# An antibody Fv against the UPF0235 protein DIC20_05190

The starting design is an antibody Fv that sits on the UPF0235 protein DIC20_05190, from an unclassified Candidatus Dependentiae bacterium. Every structure here, and every gain, loss or tie, is computed rather than measured.

Target sequence, possibly one domain of the protein: MFLIIDVKVMPQSGRQSFQLDKNGQLKCYLTSAPEKGKANQELIKFVAKILKIPQHHIELVSGQTTRLKKLKIFTKLTYEQFLKLVLELIIH

Starting design: VH: EVQLVESGGGLVQPGGSLRLSCATSGFTISSYWMSWVRQAPGKGLVWIGEVKPGDGSTNYTPSLKDQFTISRDNAKNTLYLQMNSLRAEDTAVYYCTRNLQLLDADIALGAAYWGQGTLVTVSS VL: DIQMTQSPSSLSASVGDRVTITCRASQDVDSWLNWYQQKPGKAPKLLIYYANKLHSGVPSRFSGSGSGTDFTFTISSLQPEDIATYYCQQINGPPLTFGQGTKLEIK

Folding the sequences together gives this model.
């Protein structure tokens, strides 16, 4: 069982966080430089830590070199449960 | 009851091919992460690769990926290991395992189930 | 590839001794580290998962600790039936590598 997640990555942020914008776009703020590969690795590690799953359960299926990424996540979570977890880690 | 039974091992000549089977019962094979692990006589455990739940995609130890192919038949509840271009260093006991399952925080995440293994001997 | 290095390679101890085996990962594996026991002629048996959680039915004398790169497996009071080879395995990223093993013997 797996989820497909669309996320827009925002590199060079002061801290790691998720936000859902008014249009329903999920954004992930990361601390890495915008170099490709570094942000991808940070995204996977951050999601894995929130969900308490190994990194190899998360695959980047599109967006290797673009800000809009598609993740495949091997998890029992529904999309709604996933959103609840990642958005609850946002400090405002 | 979860059971895993490997079969298909035996004596094979260098350069030969062999397909191992892992017959499973007590669970739906497509719902679980499953792996092959081998152990040469007197040596340690070597992870060969895995098949993922759902779509059946695979990961392999990079040095073995050109030689080995993991597949499954959901209707027969059977996992396979196709081994090609075998060499003496491939002599080992081959285990199938049921690994990490559709994760929850409290699920056992290691290889909790192992078959008894099947011996492959590569010798002229 | 993540390399897993166990220490020591072999160990002799007396019944009742505290036994410690270490495992070092070449890169951060968080707590995605398992410990297995293998007796001669048998398949490995999972003892500990997620660095420190006991698998069902495993005696409480077995324990694990650590995170990141440095992990420890402990038998608090060695019993005769604990003669085995012990393996760590990281499961954070493929290949899901094992340590080379630690052979434990009774003096």
């Amino acid at each position: 069982m797996f989820l497909i997640i669309d996320v827009k990555v925002m590199p060079q942020s002061g801290r790691q966080s998720f936000q859902l914008d008014k249009n329903g776009q999920l954004k992930c703020y990361l601390t890495s430089a915008p170099e490709k590969g570094k942000a991808n690795q940070e995204l996977i590690k951050f999601v894995a830590k929130i969900l308490k799953i190994p990194q190899h359960h998360i695959e980047l299926v599109s967006g290797q070199t673009t800000r809009l990424k598609k993740l495949k996540i091997f998890t029992k979570l529904t999309y709604e449960q996933f959103l609840k977890l990642v958005l609850e880690l946002i400090i405002h | 009851e979860v059971q895993l039974v490997e079969s298909g091992g035996g004596l094979v000549q260098p350069g030969g091919s062999l397909r191992l089977s892992c017959a499973t019962s007590g669970f739906t094979i497509s719902s679980y992460w499953m792996s092959w692990v081998r152990q040469a006589p007197g040596k340690g455990l070597v992870w060969i690769g895995e098949v993922k739940p759902g779509d059946g995609s695979t990961n392999y130890t990079p040095s073995l990926k050109d030689q080995f192919t993991i597949s499954r038949d959901n209707a027969k509840n059977t996992l396979y290991l196709q081994m090609n271009s075998l060499r003496a260093e491939d002599t080992a006991v081959y285990y199938c395992t049921r690994n990490l399952q559709l994760l929850d925080a409290d699920i056992a995440l290691g290889a909790a189930y192992w078959g008894q293994g099947t011996l492959v001997t590569v010798s002229s | 590839d993540i390399q897993m290095t166990q220490s020591p390679s072999s160990l002799s101890a007396s019944v009742g001794d505290r036994v410690t085996i270490t495992c070092r990962a070449s890169q951060d594996v968080d707590s995605w580290l398992n410990w297995y026991q293998q007796k001669p002629g048998k398949a490995p048996k999972l003892l500990i998962y997620y660095a420190n959680k006991l698998h069902s039915g495993v005696p409480s004398r077995f324990s694990g600790s650590g995170s990141g790169t440095d992990f420890t497996f402990t038998i608090s009071s060695l019993q005769p039936e604990d003669i085995a080879t012990y393996y760590c395995q990281q499961i954070n990223g493929p290949p899901l590598t094992f340590g080379q093993g630690t052979k434990l013997e009774i003096k």

Numbering is sequential along each chain, not by an antibody scheme. H: and L: mark the heavy and light chains, and unprefixed residues belong to the target.

H:Trp33 lies against His56, His57 and Phe74. In CDR-H2, H:Lys52 and H:Pro53 also touch Phe74, while H:Lys52 and H:Asp55 form salt bridges with Glu59 and Lys72. In CDR-L1, L:Asp28 and L:Asp30 pair with Lys45 and Lys49, and L:Trp32 covers Lys52, Ile53 and Pro54. CDR-L3 hydrogen-bonds to Gln55 and His56, with L:Pro94 and L:Leu96 resting against the histidine.

Each variant is compared with its parent, the best design up to that point.

## 1. H:D104E, L:D30G, L:N92S and L:G93A

Were the binder to take on these four mutations, the predicted result would be a large loss of binding. No reliable pose emerges. Glycine cannot keep the L:Asp30 salt bridge to Lys49, and serine offers Gln55 less than L:Asn92 does. H:Asp104 and L:Gly93 only graze Lys76 and His56, respectively, but any of the four could contribute.

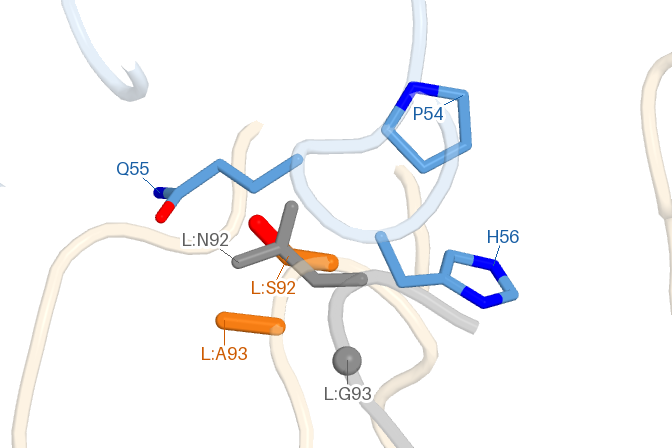
L:N92S and L:G93A near Pro54, Gln55 and His56, with old side chains in gray, new ones in orange and target residues in blue. Here and below, any dashes link polar atoms that lie close in one sampled model; a bond that most other predictions lack is treated as absent in the text.

## 2. H:W33T and H:L103W

This variant is predicted to be a much weaker binder than its parent. It finds no convincing placement. Threonine is probably too small to replace the indole spanning His56, His57 and Phe74, while the new tryptophan adds bulk where H:Leu103 only brushes Lys76. The two effects cannot be separated.

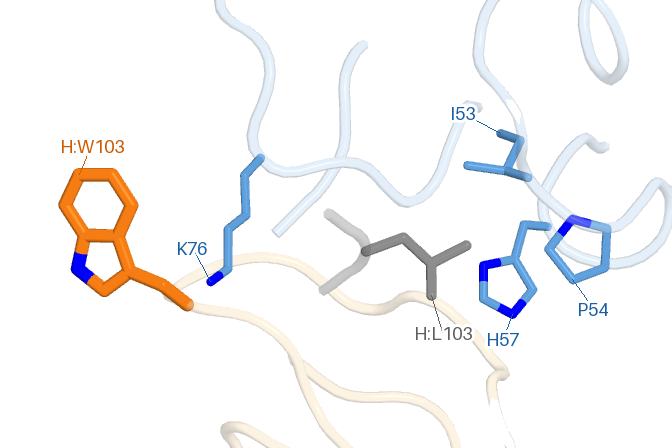
H:L103W laid onto the parent's pose, with Ile53, Pro54, His57 and Lys76.

## 3. H:L102F, H:L103F, L:D30H and L:L96M

With these mutations, the binder is expected to bind far less readily. Its position becomes uncertain. The phenylalanines enlarge CDR-H3 residues that have little or no target contact. Histidine removes the negative charge facing Lys49, and flexible methionine replaces the leucine against His56. The light-chain changes are plausible causes, though neither is isolated.

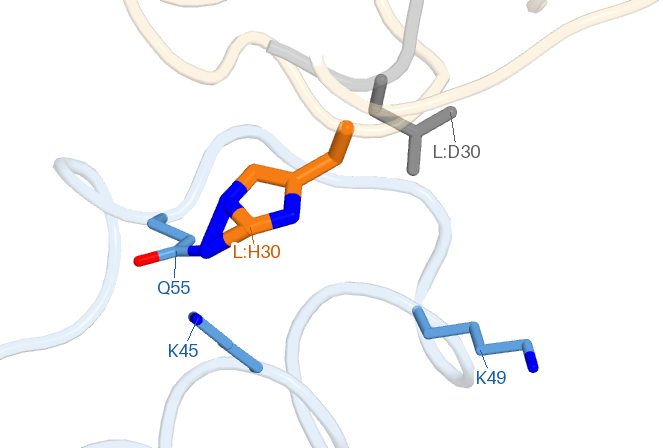
L:D30H with Lys45, Lys49 and Gln55.

## 4. H:K52M, H:P53M, L:W32D and L:G93T

Following these mutations, predicted binding is sharply reduced. The complex cannot be modelled with confidence. H:Met52 lacks the charge to pair with Glu59, H:Met53 replaces a rigid ring against Phe74, and L:Asp32 puts a small acid on the largely nonpolar surface of Ile53 and Pro54. Threonine also restricts a glycine position beside His56. Several supports may fail together.

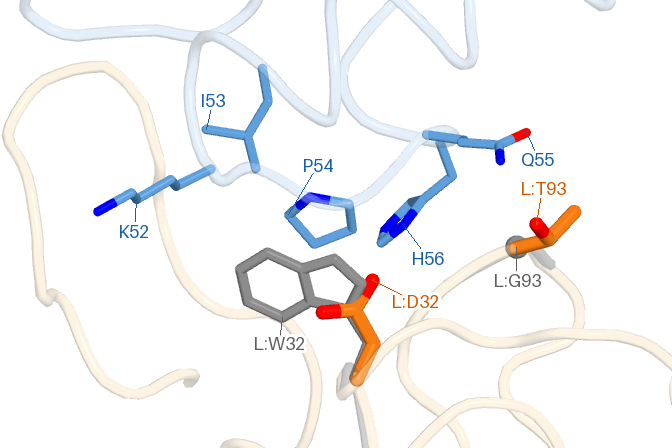
L:W32D and L:G93T laid onto the parent's pose, with Lys52, Ile53, Pro54, Gln55 and His56.

## 5. H:W33Y and L:I91L

This pair, placed in the parent, shifts computed binding very unfavorably. Although both mutations look conservative, no dependable pose remains. Tyrosine offers His56, His57 and Phe74 a smaller ring system. L:Ile91 bonds to His56 through its backbone, so leucine would presumably act indirectly, perhaps by reshaping the loop.

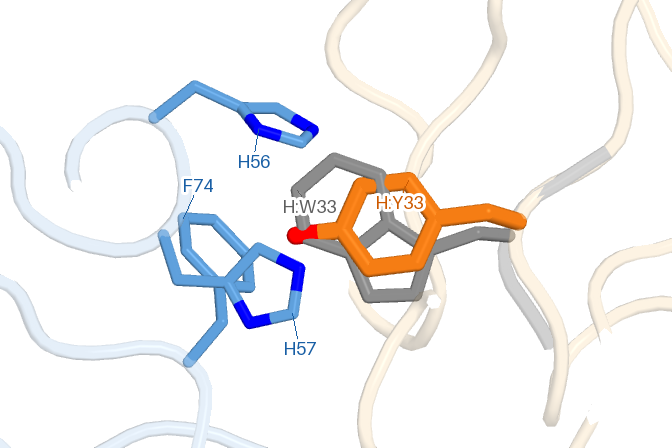
H:W33Y with His56, His57 and Phe74.

## 6. L:P94G

Were the parent to take on L:P94G, predicted binding would improve. Proline presses against His56, whereas glycine hardly reaches it, so the contacts do not explain the gain. A freer backbone may let CDR-L3 settle better around Gln55 and His56. This variant becomes the parent.

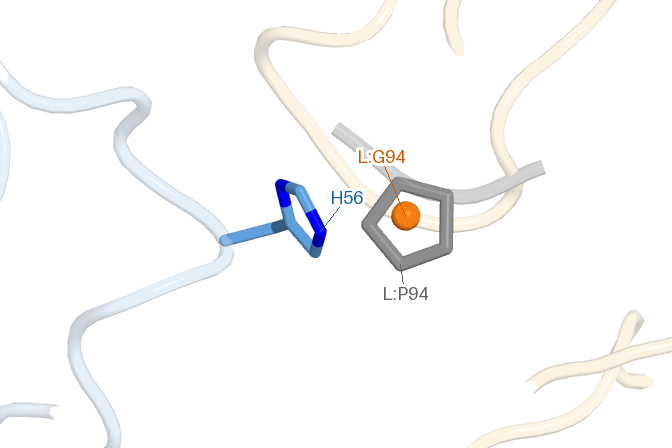
L:P94G beside His56.

## 7. H:S57Y

As a variant of the new parent, H:S57Y is a weaker binder by prediction. The CDR-H2 serine lightly touches Lys72 and Phe74, while the tyrosine only skims Glu59. The ring finds no real packing and may crowd the neighboring salt bridges. Serine stays.

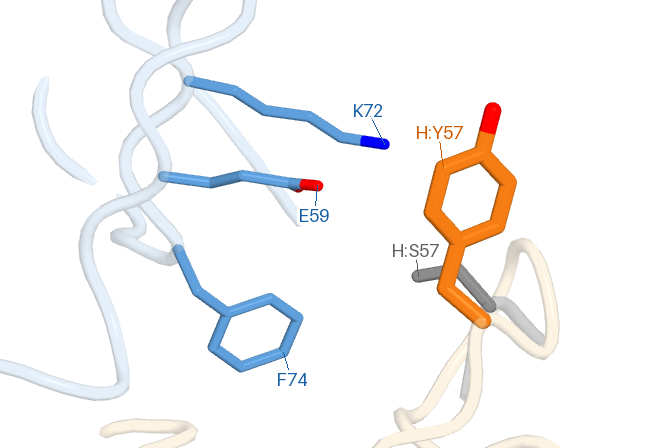
H:S57Y with Glu59, Lys72 and Phe74.

## 8. L:L96A

Given L:L96A, the modelled binder engages the target far less readily. Leucine supplies a nonpolar surface for His56, and with alanine there is no trustworthy pose. The methyl group probably leaves a gap beside the imidazole. Unlike the proline at L:94, this contact with His56 appears necessary.

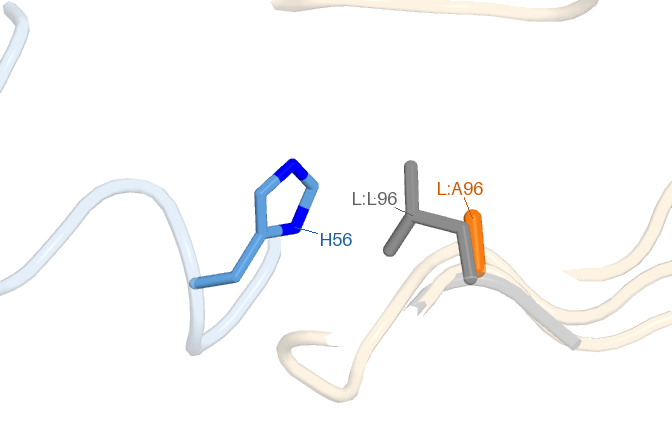
L:L96A beside His56.

## 9. L:W32V

Following L:W32V, computed binding drops steeply. In the parent, the indole lies across Ile53 and Pro54, while the valine variant has no well-defined placement. Valine is also hydrophobic, so this patch seems to need the reach and flat face of a large ring.

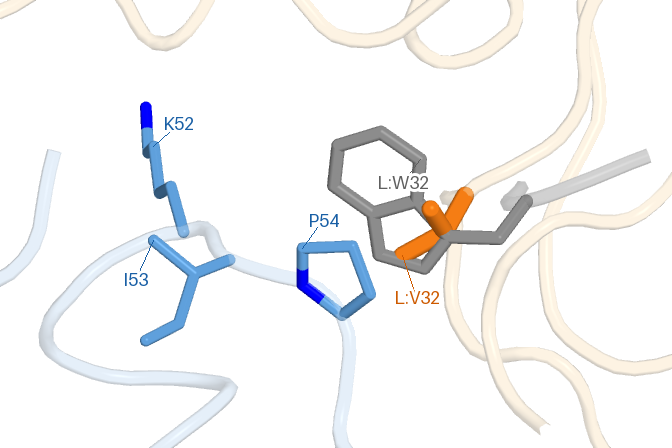
L:W32V with Lys52, Ile53 and Pro54.

## 10. L:N92H and L:G93S

Placed in the parent, these mutations move predicted binding strongly for the worse. Histidine keeps the backbone bonds to Gln55 and His56 and still lies against Gln55, but a different hydrogen bond to that residue replaces the one asparagine makes to its backbone. Serine grazes both residues. Such small differences hardly account for the loss, and strain from replacing the glycine is one possibility.

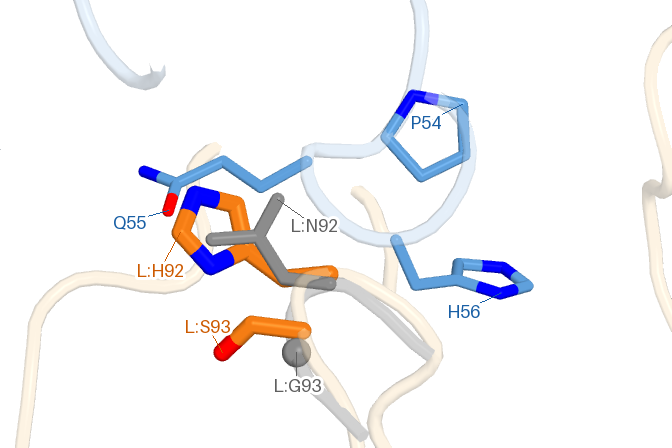
L:N92H and L:G93S with Pro54, Gln55 and His56.

## 11. H:K52N

Were the binder to adopt H:K52N, a loss of binding would be expected. Lysine does two jobs here, pairing its amine with Glu59 and lying against Phe74. Short, neutral asparagine loses the salt bridge and scarcely reaches the ring, which suggests that charge, length or both matter.

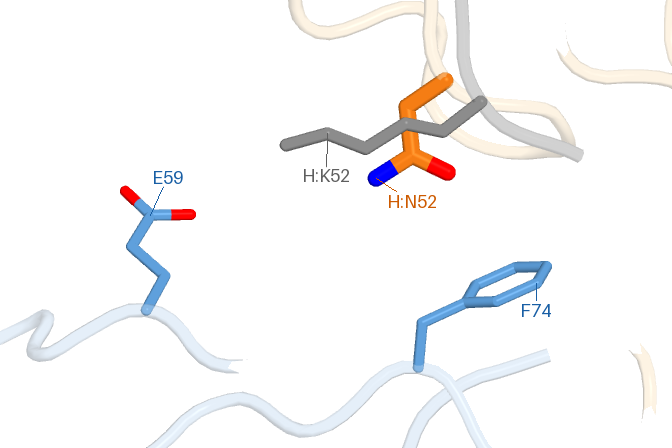
H:K52N with Glu59 and Phe74.

## 12. H:D104V and L:D28Q

This double variant is computed to be a far weaker binder than the parent. It has no credible pose. Glutamine cannot reproduce the L:Asp28 salt bridge to Lys45, and valine removes an acid at the fringe of Lys76. The salt bridge is the more obvious casualty, but its share of the loss is unknown.

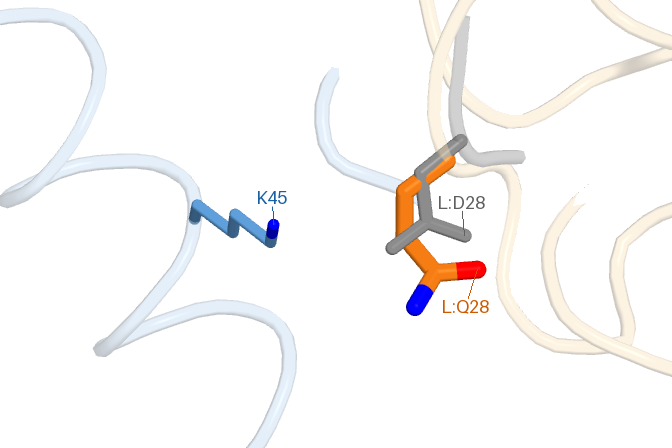
L:D28Q beside Lys45.

## 13. L:I91V

Carrying L:I91V, the binder is predicted to bind about as before. The hydrogen bond to His56 comes from the backbone and survives. Valine keeps isoleucine's beta branch, which may preserve the loop's shape. With nothing gained, the parent retains isoleucine.

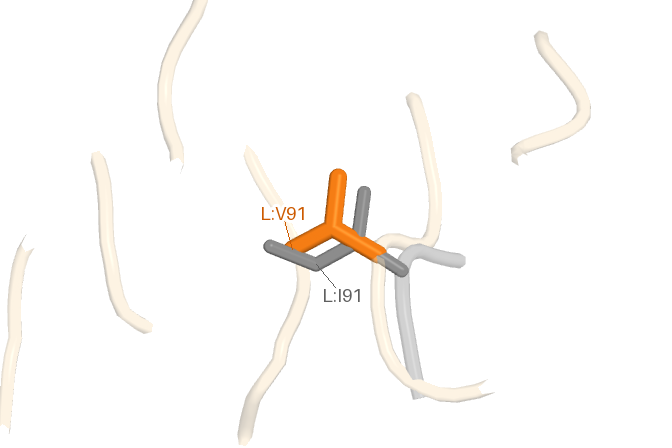
Close-up of L:I91V, with no target residue near enough to be drawn.

## 14. H:L103V and H:A105F

Following these mutations, modelled binding is enhanced. Valine, like leucine, only brushes Lys76. H:Ala105 has no steady contact, but phenylalanine reaches Met1, whose nonpolar side chain suits an aromatic partner. That added packing may explain the gain, although neither mutation is tested alone. Both are carried forward.

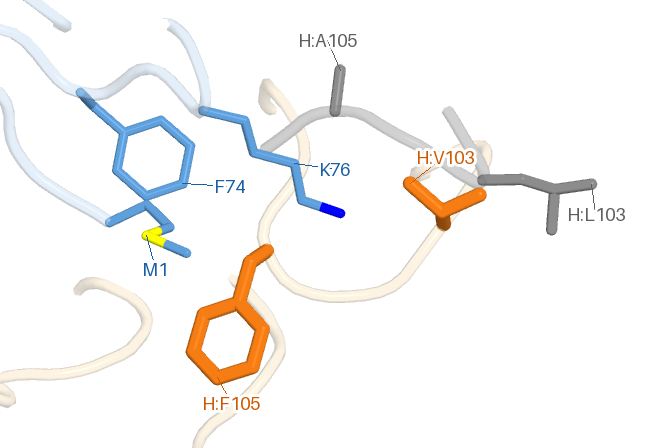
H:A105F and H:L103V with Met1, Phe74 and Lys76, the old binder laid onto the new pose.

## 15. H:V103G, H:D104I, H:I107V and L:N92D

This set, placed in the parent, shifts predicted binding favorably. H:Gly103 and H:Ile104 make no lasting contact, so the parent's backbone bond from H:Asp104 to Lys76 goes. H:Val107 keeps Ile53 but releases His57, as does the backbone of H:Ala108. In exchange, H:Asp106 forms a salt bridge with Lys76 and H:Phe105 meets Leu77, suggesting that CDR-H3 has resettled.

L:Asp92, close to asparagine in shape, keeps the existing bonds and adds a hydrogen bond to Gln55. The gain cannot be assigned to one mutation, and all four enter the parent.

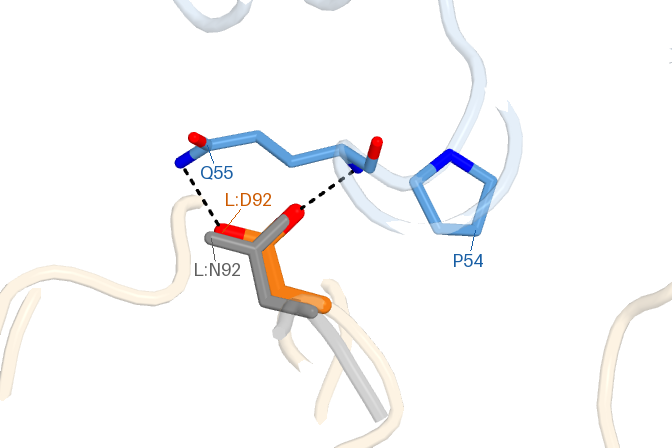
L:N92D with Pro54 and Gln55.

## 16. H:W33Y and H:K52F

Were the parent to take on this pair, computed binding would fall. Tyrosine hydrogen-bonds to His57 and stays against it, but leaves Phe74. H:Phe52 touches His56 and Phe74 but cannot pair with Glu59. H:Ala108 regains its bond to His57, while H:Phe105, H:Val107 and L:Trp32 lose Leu77, Ile53 and Lys52, respectively.

Tyrosine at H:33 thus permits a pose here, unlike in variant 5. The decline fits a need for the Glu59 salt bridge without proving it.

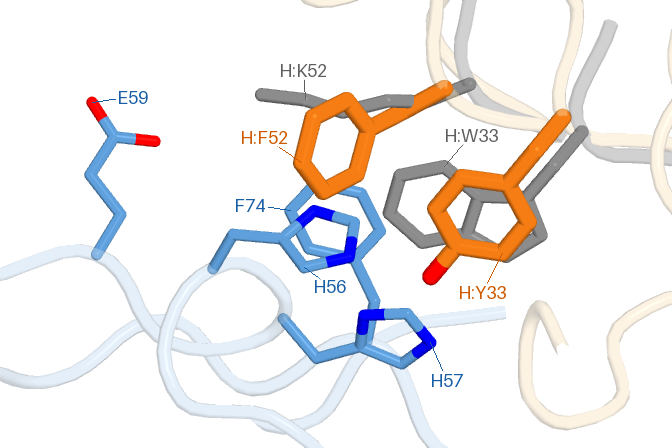
H:W33Y and H:K52F with His56, His57, Glu59 and Phe74.

## 17. H:S31W, H:P53E, H:N59V and H:F105P

This variant is expected to be a much weaker binder than its parent. Proline gives up the packing of H:Phe105 on Leu77 and Gln81. H:Glu53 trades packing on Met1 for a bond to its backbone, H:Trp31 loses serine's faint touch on Met1, and H:Val59 only skims Glu59.

Elsewhere, H:Trp33 gains His56 and H:Val107 moves from Ile53 to Pro54, but the H:Glu50 bond to His56 and the L:Asp30 salt bridge to Lys49 disappear. The damage appears to spread across both chains.

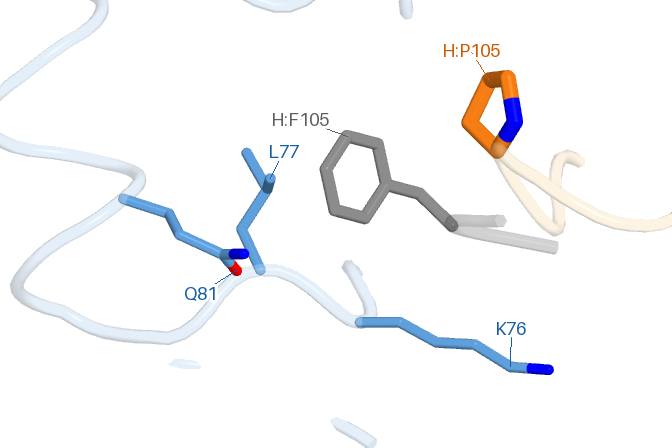
H:F105P with Lys76, Leu77 and Gln81.

## The final design

Variant 15 is the best overall, with a confidently modelled interface and predicted binding far better than at the start. It carries H:L103G, H:D104I, H:A105F, H:I107V, L:N92D and L:P94G.

Final sequence: VH: EVQLVESGGGLVQPGGSLRLSCATSGFTISSYWMSWVRQAPGKGLVWIGEVKPGDGSTNYTPSLKDQFTISRDNAKNTLYLQMNSLRAEDTAVYYCTRNLQLGIFDVALGAAYWGQGTLVTVSS VL: DIQMTQSPSSLSASVGDRVTITCRASQDVDSWLNWYQQKPGKAPKLLIYYANKLHSGVPSRFSGSGSGTDFTFTISSLQPEDIATYYCQQIDGGPLTFGQGTKLEIK

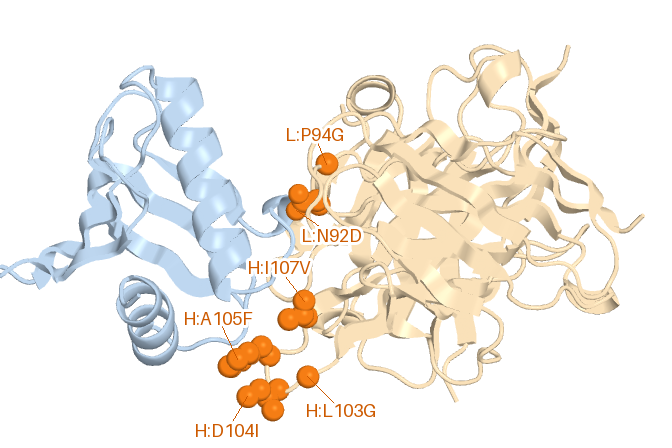
The final complex, with the target in pale blue, the binder in pale orange and side chains that differ from the start as orange spheres.

## What this target wants

The predictions favor a close fit around Gln55 and His56, which begin a short helix. L:Leu96 supplies nonpolar bulk, H:Glu50 a hydrogen bond, and L:91 and L:92 backbone bonds. Isoleucine or valine serves at L:91, asparagine or aspartate fits L:92, and glycine is preferred to proline at L:94.

On either side, they favor large aromatics: L:Trp32 over Ile53 and Pro54, and H:Trp33 against His57 and Phe74. In CDR-H3, the best design places H:Phe105 on Leu77 and Gln81 and H:Val107 on Ile53, while H:103 and H:104 need no steady contact.

They also favor complementary charge, with a long, positive H:Lys52 for Glu59 and aspartates at L:28, L:30, H:55 and H:106 for Lys45, Lys49, Lys72 and Lys76. None of those acids is tested alone.

The clearest things to avoid are shrinking L:Trp32 or L:Leu96, replacing H:Lys52 with a short neutral residue, and putting a bulky ring at H:57. Every variant that replaces H:Trp33, L:Gly93 or a CDR-L1 aspartate also fares worse in the predictions, though always alongside other mutations.